Side-chain substitutions in a minibinder against an AIG2-like domain protein

The target is a gamma-glutamylcyclotransferase AIG2-like domain-containing protein from Burkholderiales.

Target sequence: MPEPSTPPEPCFAAAPERRVFVYGTLRRGGSNDIRRFGPPPARHVADGVVDGVLYDLGAYPGLVLGGGGPVRGEVHAVTAELERQLDRLEEVREDDDGEYRRRRVAVRTEAGGTLDCLVYEIHPSRIAGRPVIGGGDWLAHVADRRPPAV

Starting binder sequence: QASGKTLRERLEKLKPSEPARRLLRTAIVLGLIDEDMDVDEAEEHVEEIAEKMGADEDEFLEALEKARKAQ

Folding the sequences together gives this model.
């Protein structure tokens, strides 16, 4: 049985870059733009998409991986400290019962390759009855939705 | 313990789905408020915090009040 292990080649390479895929309020121009977190702040690496279904939760979206069309987002390089800040923001729990869950995803970038990234997937219990965002693009959705005059 | 419970303690009482919880946690993660403050201390700075977050001041005040009432 294989032991739990560190990433490949831990003794001689620089630490692997920590990449996060953000698809909602953390996107550049979003209400919780990731560039406000840190220090040091996140560094934009690429724009891209993942396969999944994007749900409208009101003030923010939720992504369920798999089973859907492209969901638009951004890849940012982050420090361990910033990643911990995001874990706190997204209410990640050790038992995976928080609002969001840590997942790994291959992001297809606009440049034509893929990047392995952390993504915060919405817990399935939060999407019941919530509308699907058919275009898979939170910022475009919010722009079209524009808060009603109420 | 300090007079009035800390924001950290108050936030634990709110449901995970409560929007006030996420708004206040965002401010804490951004370093705009200290989670060890009580609600009254945070209210003293609400205008500055809301401005820095790009959030509506009234929305932030409502979030603090929900935290204050959390049981």
């Amino acid at each position: 049985m294989p032991e739990p292990s560190t990433p490949p080649e831990p003794c001689f390479a620089a630490a692997p870059e920590r990449r996060v895929f953000v698809y909602g309020t953390l996107r550049r121009g979003g209400s919780n733009d990731i560039r406000r977190f840190g220090p040091p702040p996140a560094r934009h690496v690429a724009d891209g998409v993942v396969d999944g279904v994007l749900y409208d939760l009101g003030a923010y979206p939720g992504l369920v991986l798999g089973g859907g069309g492209p969901v638009r987002g951004e890849v940012h390089a982050v420090t361990a400290e910033l990643e911990r800040q995001l874990d706190r923001l997204e209410e990640v729990r050790e038992d995976d019962d928080g609002e969001y869950r840590r997942r790994r995803v291959a992001v297809r970038t606009e440049a034509g390759g893929t990047l392995d990234c952390l993504v915060y997937e919405i817990h399935p219990s939060r999407i019941a009855g919530r509308p699907v965002i058919g275009g898979g693009d939170w910022l475009a959705h919010v722009a079209d939705r524009r808060p009603p005059a109420v | 313990q300090a007079s009035g419970k800390t924001l950290r303690e108050r936030l634990e009482k709110l449901k995970p789905s409560e929007p006030a919880r996420r708004l206040l946690r965002t401010a804490i993660v951004l370093g705009l408020i200290d989670e060890d403050m009580d609600v009254d201390e945070a209210e003293e700075h609400v205008e500055e915090i809301a401005e820095k977050m790009g959030a509506d001041e009234d929305e932030f005040l409502e979030a603090l009040e929900k935290a204050r009432k959390a049981q």

All structures and binding outcomes described here are computed predictions, and none has been measured.

Round 1. L30G, in the binder's second helix, gives a poorer predicted binder than the starting design, which remains the current lead. The leucine rests against target R36 and F37, whereas the glycine variant cannot be placed reliably on the target. Glycine removes the nonpolar side chain and tends to loosen a helix, and either effect could account for the loss.

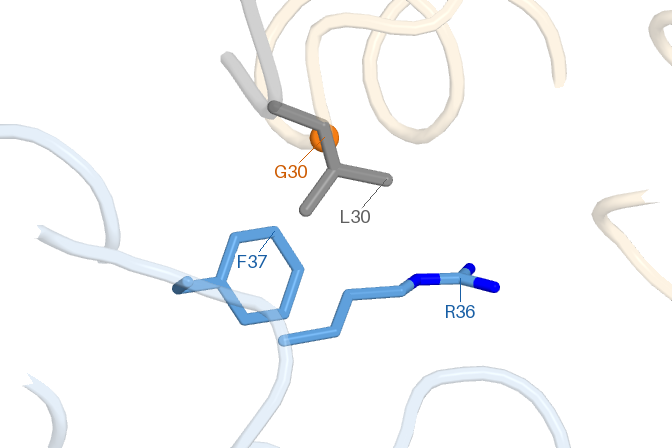
L30G beside target R36 and F37, with the old side chain in gray, the new residue in orange and the target's residues in blue. In every panel, a dashed line is a polar contact in that particular model; the description keeps to bonds found in a majority of the models.

Round 2. With S17P, in the loop before the second helix, the modelled interface improves greatly, and the variant becomes the current lead. Serine has no lasting contact, but proline lies against target L57 and Y60. Elsewhere, binder P16 meets target E99, binder P19 meets target A59, and binder T26 hydrogen-bonds to target N32. The ring probably both supplies a nonpolar surface and stiffens the loop in a shape that presents its neighbours to the target.

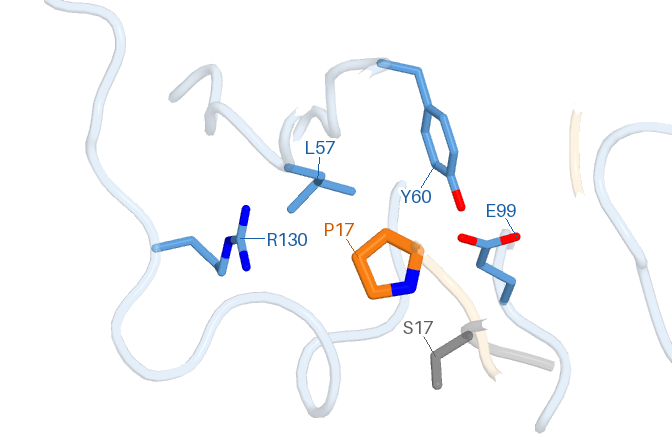
S17P with target L57, Y60, E99 and R130.

Round 3. L30F is far inferior by the score and is dropped. Phenylalanine touches target R36 and F37 just as leucine does, but the binder shifts and its V29 loses contact with F37. The larger, flatter side chain seems to fit only by displacing the helix.

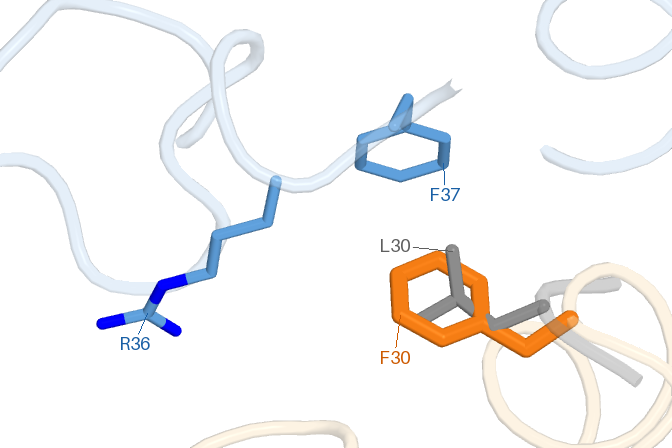
L30F next to target R36 and F37.

Round 4. R22E, in the second helix, makes a far poorer predicted binder. In the current lead, the arginine lies along target Y60 and L89 and forms a salt bridge with target E90. Glutamate keeps the Y60 contact and finds a hydrogen bond to target N32, but gives up L89 and E90. The new bond apparently cannot repay a charge reversal near an acidic partner.

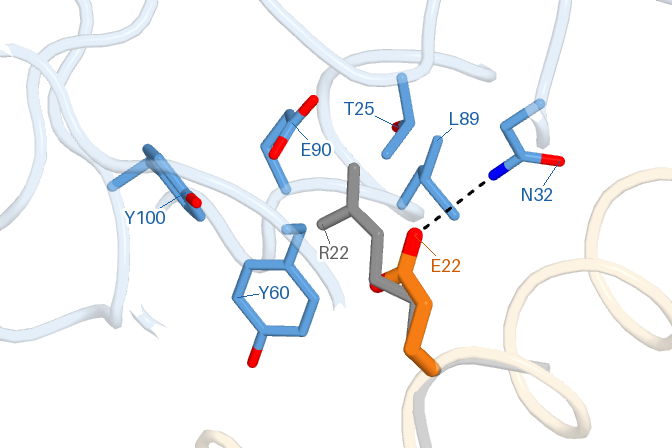
R22E among target N32, Y60, L89 and E90.

Round 5. The modelled interface deteriorates sharply with V29D, farther along the same helix. Valine nestles among target F37, Q85, R88 and L89, while the aspartate variant has no dependable bound arrangement. Although R88 is positively charged, stripping water from a carboxylate in this partly nonpolar site is probably too costly.

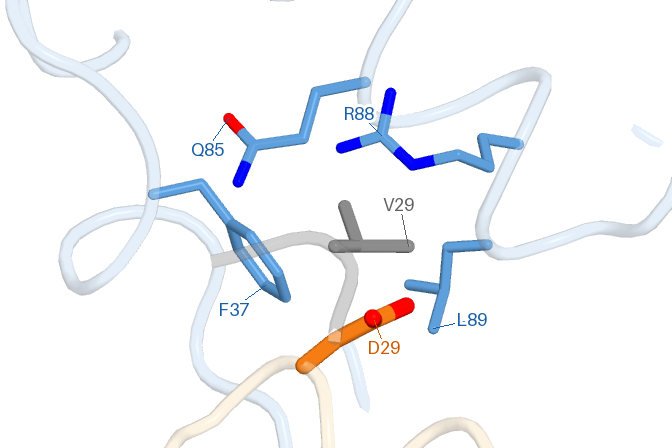
V29D with target F37, Q85, R88 and L89.

Round 6. R22Q is inferior to the current lead by the score. Glutamine still touches target Y60 but lacks the arginine's contact with target L89 and its salt bridge to E90. Since a neutral replacement also loses ground, the position appears to benefit from the charge or reach of arginine, beyond merely disfavoring an acid.

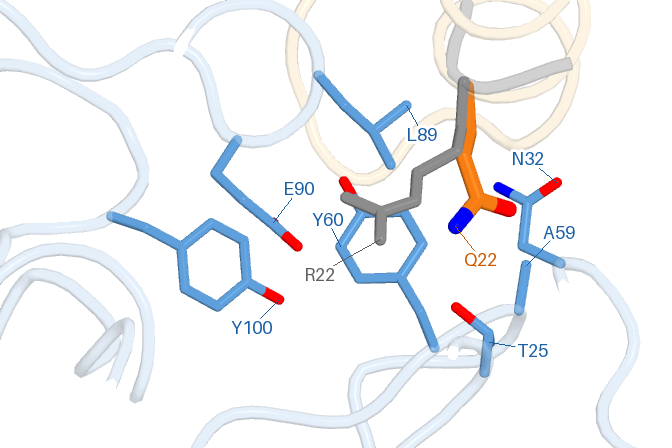
R22Q surrounded by target residues including A59, Y60, L89 and E90.

Round 7. The loop substitution P16V yields a much poorer predicted binder. Proline touches target E99, whereas valine finds no steady partner. Binder E18 comes to lie against target Y60, but binder P17 parts from L57 and Y60, and binder R22 from target L89. These changes suggest that the loop rearranges and carries P17 off its site.

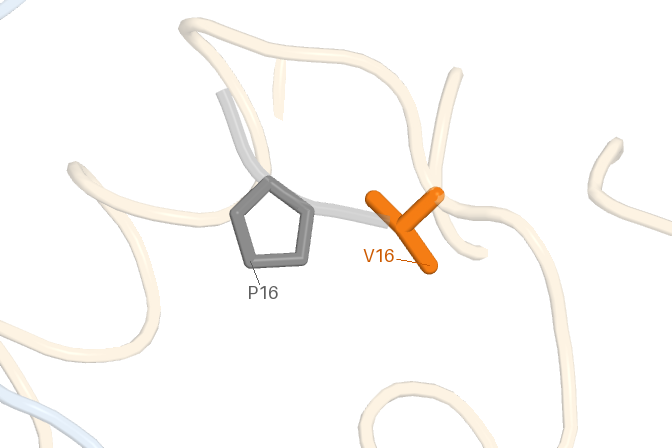
P16V, with the old binder laid onto the new pose and no target residue near enough to draw.

Round 8. With L30A, the modelled interface deteriorates greatly, so leucine stays. Alanine reaches target F37 but no longer R36. Binder T26 gains a contact with F37, and binder V29 a backbone hydrogen bond to target Q85, yet these do not compensate. Taken with the glycine and phenylalanine results, this suggests that leucine is about the size the site accommodates best.

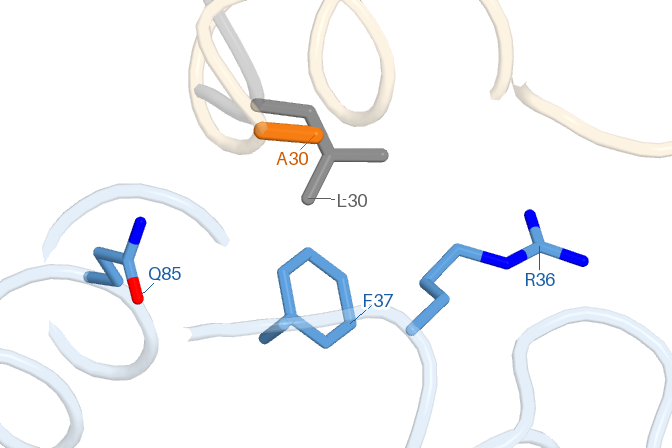
L30A near target R36, F37 and Q85.

Round 9. P16Y produces a better predicted binder and is carried forward. Where proline touches only target E99, tyrosine spreads over target E91, G98, E99 and R126 and hydrogen-bonds to E91. Binder E18 gains a backbone hydrogen bond to target Y60, and binder E12 pairs with target R93, though it also approaches the like-charged E91. Binder R22 loses its contact with target L89. A long aromatic side chain with a polar tip plausibly reaches a surface that neither proline nor valine can cover.

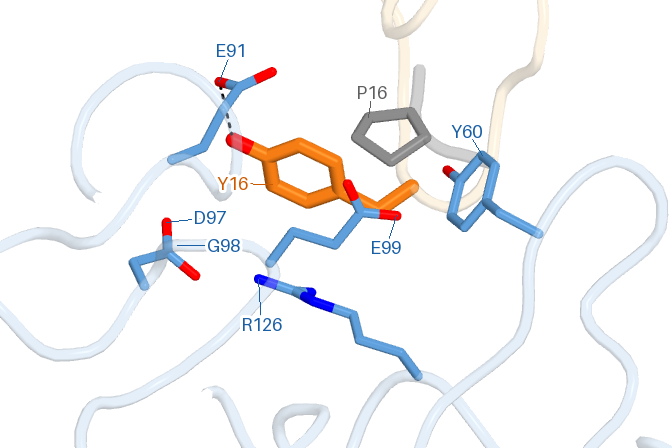
P16Y with target Y60, E91, D97, G98, E99 and R126.

Round 10. E18N, in the same loop, is far inferior by the score and is not adopted. The backbone hydrogen bond to target Y60 persists, but binder Y16 loses its contact with target G98. Binder E12 loses both its salt bridge to target R93 and its unfavorable approach to E91. The contact at position 18 itself does not explain so large a drop.

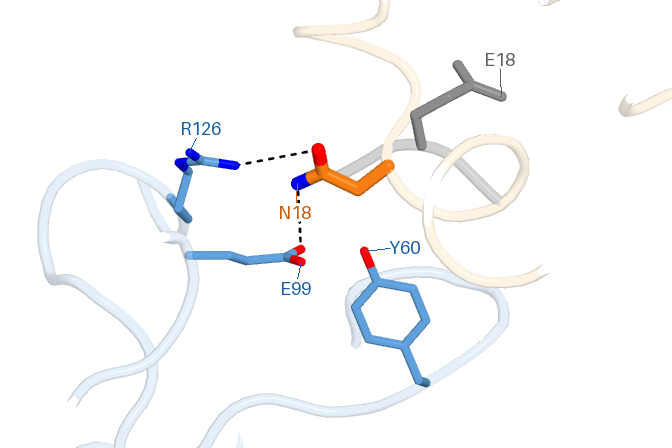
E18N alongside target Y60, E99 and R126.

Round 11. E18N+R25W+A55V is superior by the score, and all three substitutions enter the current lead. In the second helix, tryptophan gives up the arginine's salt bridge to target E91, still rests on L89 and E91, and now also lies against target R88 and hydrogen-bonds to its backbone. Binder N18 keeps the backbone bond to target Y60, and loop position 55 has no steady contact before or after. Binder P17 gains target R126, while binder T26 touches target L89 and binder R22 bonds to that residue's backbone. Binder E12 loses target R93, and binder V29 loses target F37. The broad indole ring is a plausible source of the gain, especially as E18N alone is harmful, but its effect is not isolated.

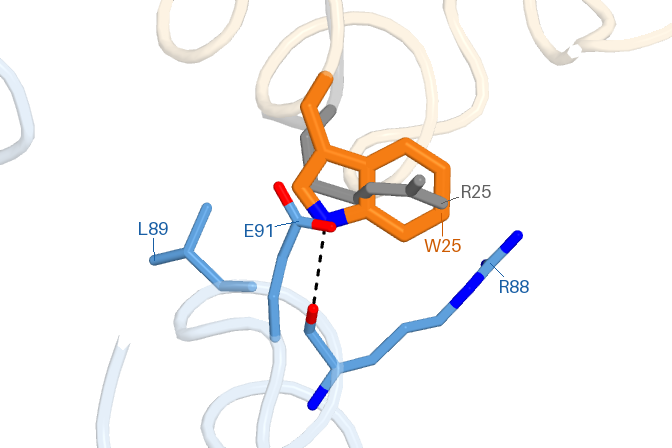
R25W against target R88, L89 and E91.

Round 12. N18Y gives a far poorer predicted binder than the current lead. The backbone hydrogen bond to target Y60 disappears, tyrosine makes no lasting contact in its place, and binder Y16 no longer lies against target E91 and G98. A bulky residue here may disturb the loop's shape.

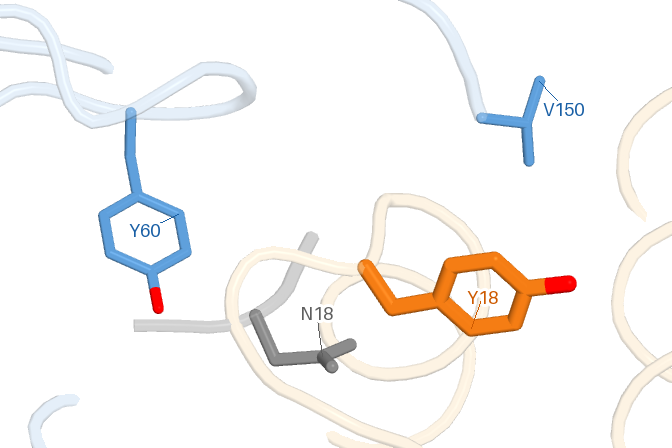
N18Y with target Y60 and V150.

Round 13. Under P17A+V29A+L30M, the modelled interface deteriorates severely. In the current lead, binder P17 contacts target L57, Y60, R126 and R130, binder V29 contacts Q85, R88 and L89, and binder L30 contacts R36 and F37. With all three replaced, the binder's position on the target becomes uncertain. Packing is probably weakened in both loop and helix, but no single substitution can be blamed.

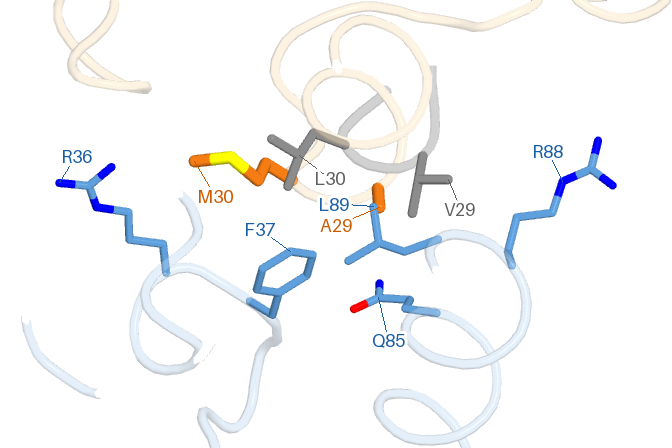
V29A and L30M with target R36, F37, Q85, R88 and L89.

Round 14. By the score, N18V is far inferior. Valine loses the backbone hydrogen bond to target Y60, while binder Y16 separates from target G98 and binder P17 from Y60. Glutamate and asparagine support this bond and tyrosine and valine do not, which suggests that the side chain acts through the backbone conformation it favors.

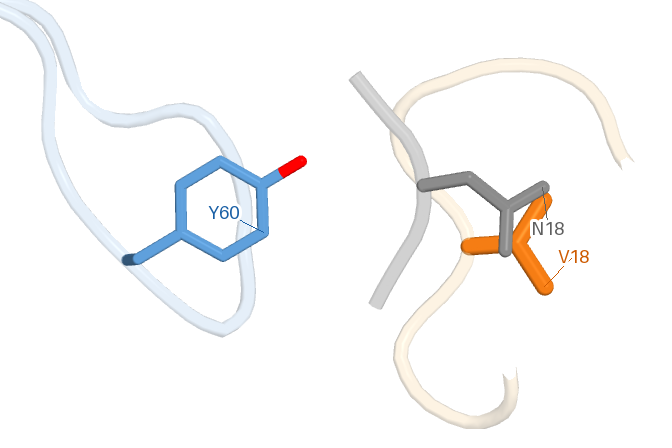
N18V beside target Y60.

Round 15. R22M is a much poorer predicted binder. Methionine preserves the contact with target Y60 but can reproduce neither the arginine's salt bridge to target E90 nor its hydrogen bond to the L89 backbone. Every replacement tried here keeps Y60 and loses E90, pointing to the charged guanidinium group as the important feature.

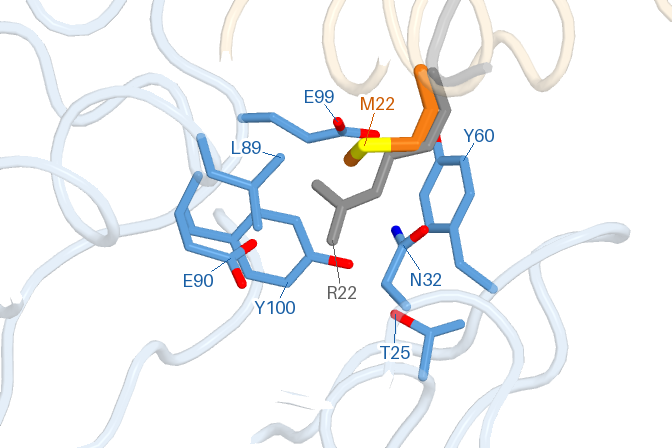
R22M amid target residues including Y60, L89, E90 and E99.

Round 16. The modelled interface deteriorates greatly with V29L. Leucine retains the valine's contacts with target R88 and L89 but loses Q85, and binder R22 no longer bonds to the L89 backbone. Nonpolar character alone appears insufficient, and the longer side chain may unseat the helix.

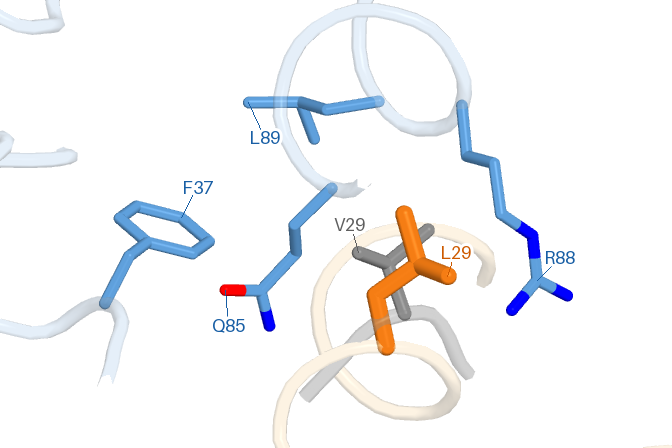
V29L among target F37, Q85, R88 and L89.

Round 17. P17V+P19A+R21S, spanning the loop and the start of the second helix, is far inferior by the score. It replaces the proline that lies on target L57, Y60, R126 and R130, the proline that touches target A59, and the arginine paired with target E91. No trustworthy bound structure emerges. Lost rigidity, packing and charge pairing could all contribute, and this round cannot separate them.

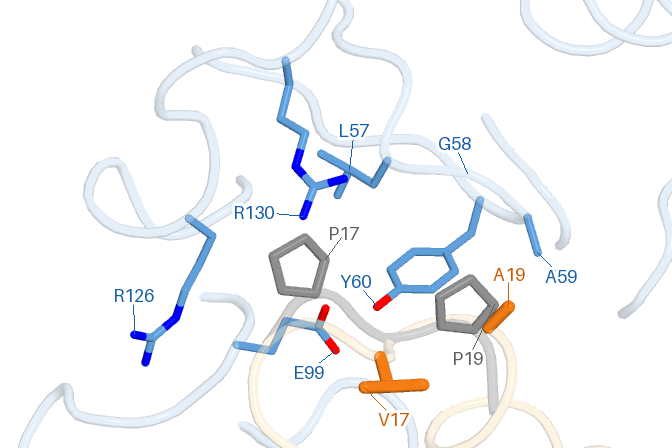
P17V and P19A, with the variant laid onto the earlier design's pose, near target L57, A59, Y60, R126 and R130.

Round 18. R21V makes a far poorer predicted binder, and the current lead stands. Arginine forms a salt bridge with target E91, and with valine the binder has no well-defined placement. That ion pair may matter especially because binder position 25 no longer offers E91 a positive charge, although valine's low helix preference could also contribute.

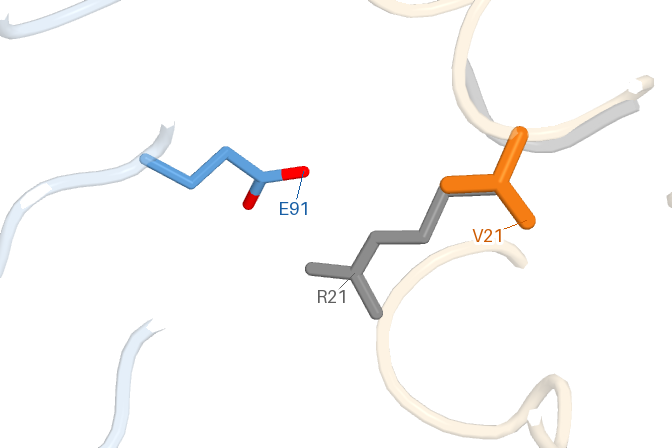
R21V, with the variant laid onto the earlier design's pose, beside target E91.

The best design overall is the one from round 11. It carries P16Y+S17P+E18N+R25W+A55V and is a far better predicted binder than the start, with a confidently modelled interface.

Final binder sequence: QASGKTLRERLEKLKYPNPARRLLWTAIVLGLIDEDMDVDEAEEHVEEIAEKMGVDEDEFLEALEKARKAQ

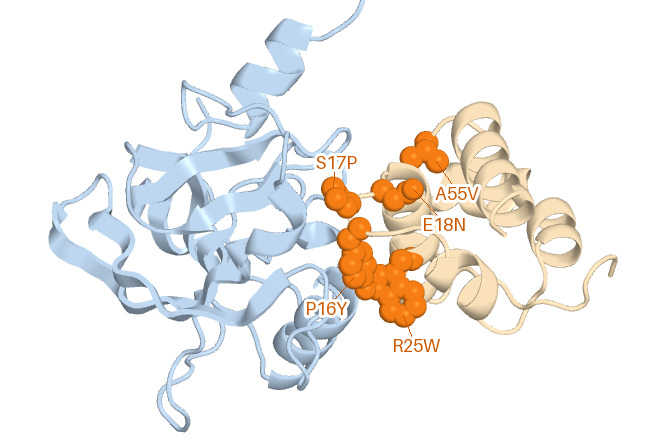
The whole final complex, with the target in pale blue, the binder in pale orange and the side chains that differ from the start as orange spheres.

The predictions favor a binder that meets this target with a well-shaped loop and the helix that follows it. In the loop, they favor tyrosine at position 16, reaching target E91, G98, E99 and R126, and proline at 17, against target L57 and Y60. Position 18 does best with a residue that preserves the backbone hydrogen bond to Y60, although the bond is no guarantee: asparagine is harmful alone and succeeds only within a combined substitution.

Along the helix, the predictions favor arginines at 21 and 22, paired with target E91 and E90 respectively, a compact valine at 29 against target Q85, R88 and L89, and leucine at 30 against target R36 and F37. Tryptophan at 25 covers target R88, L89 and E91, though its benefit is inferred from a combination. Binder P19, T26 and M53 add contacts with target A59, N32 and R36 respectively, but their individual worth is untested.

The changes to avoid, by these predictions, are valine at binder position 16, tyrosine or valine at 18, loss of the positive charge at 21 or 22, an acidic or longer side chain at 29, and a much smaller or aromatic residue at 30.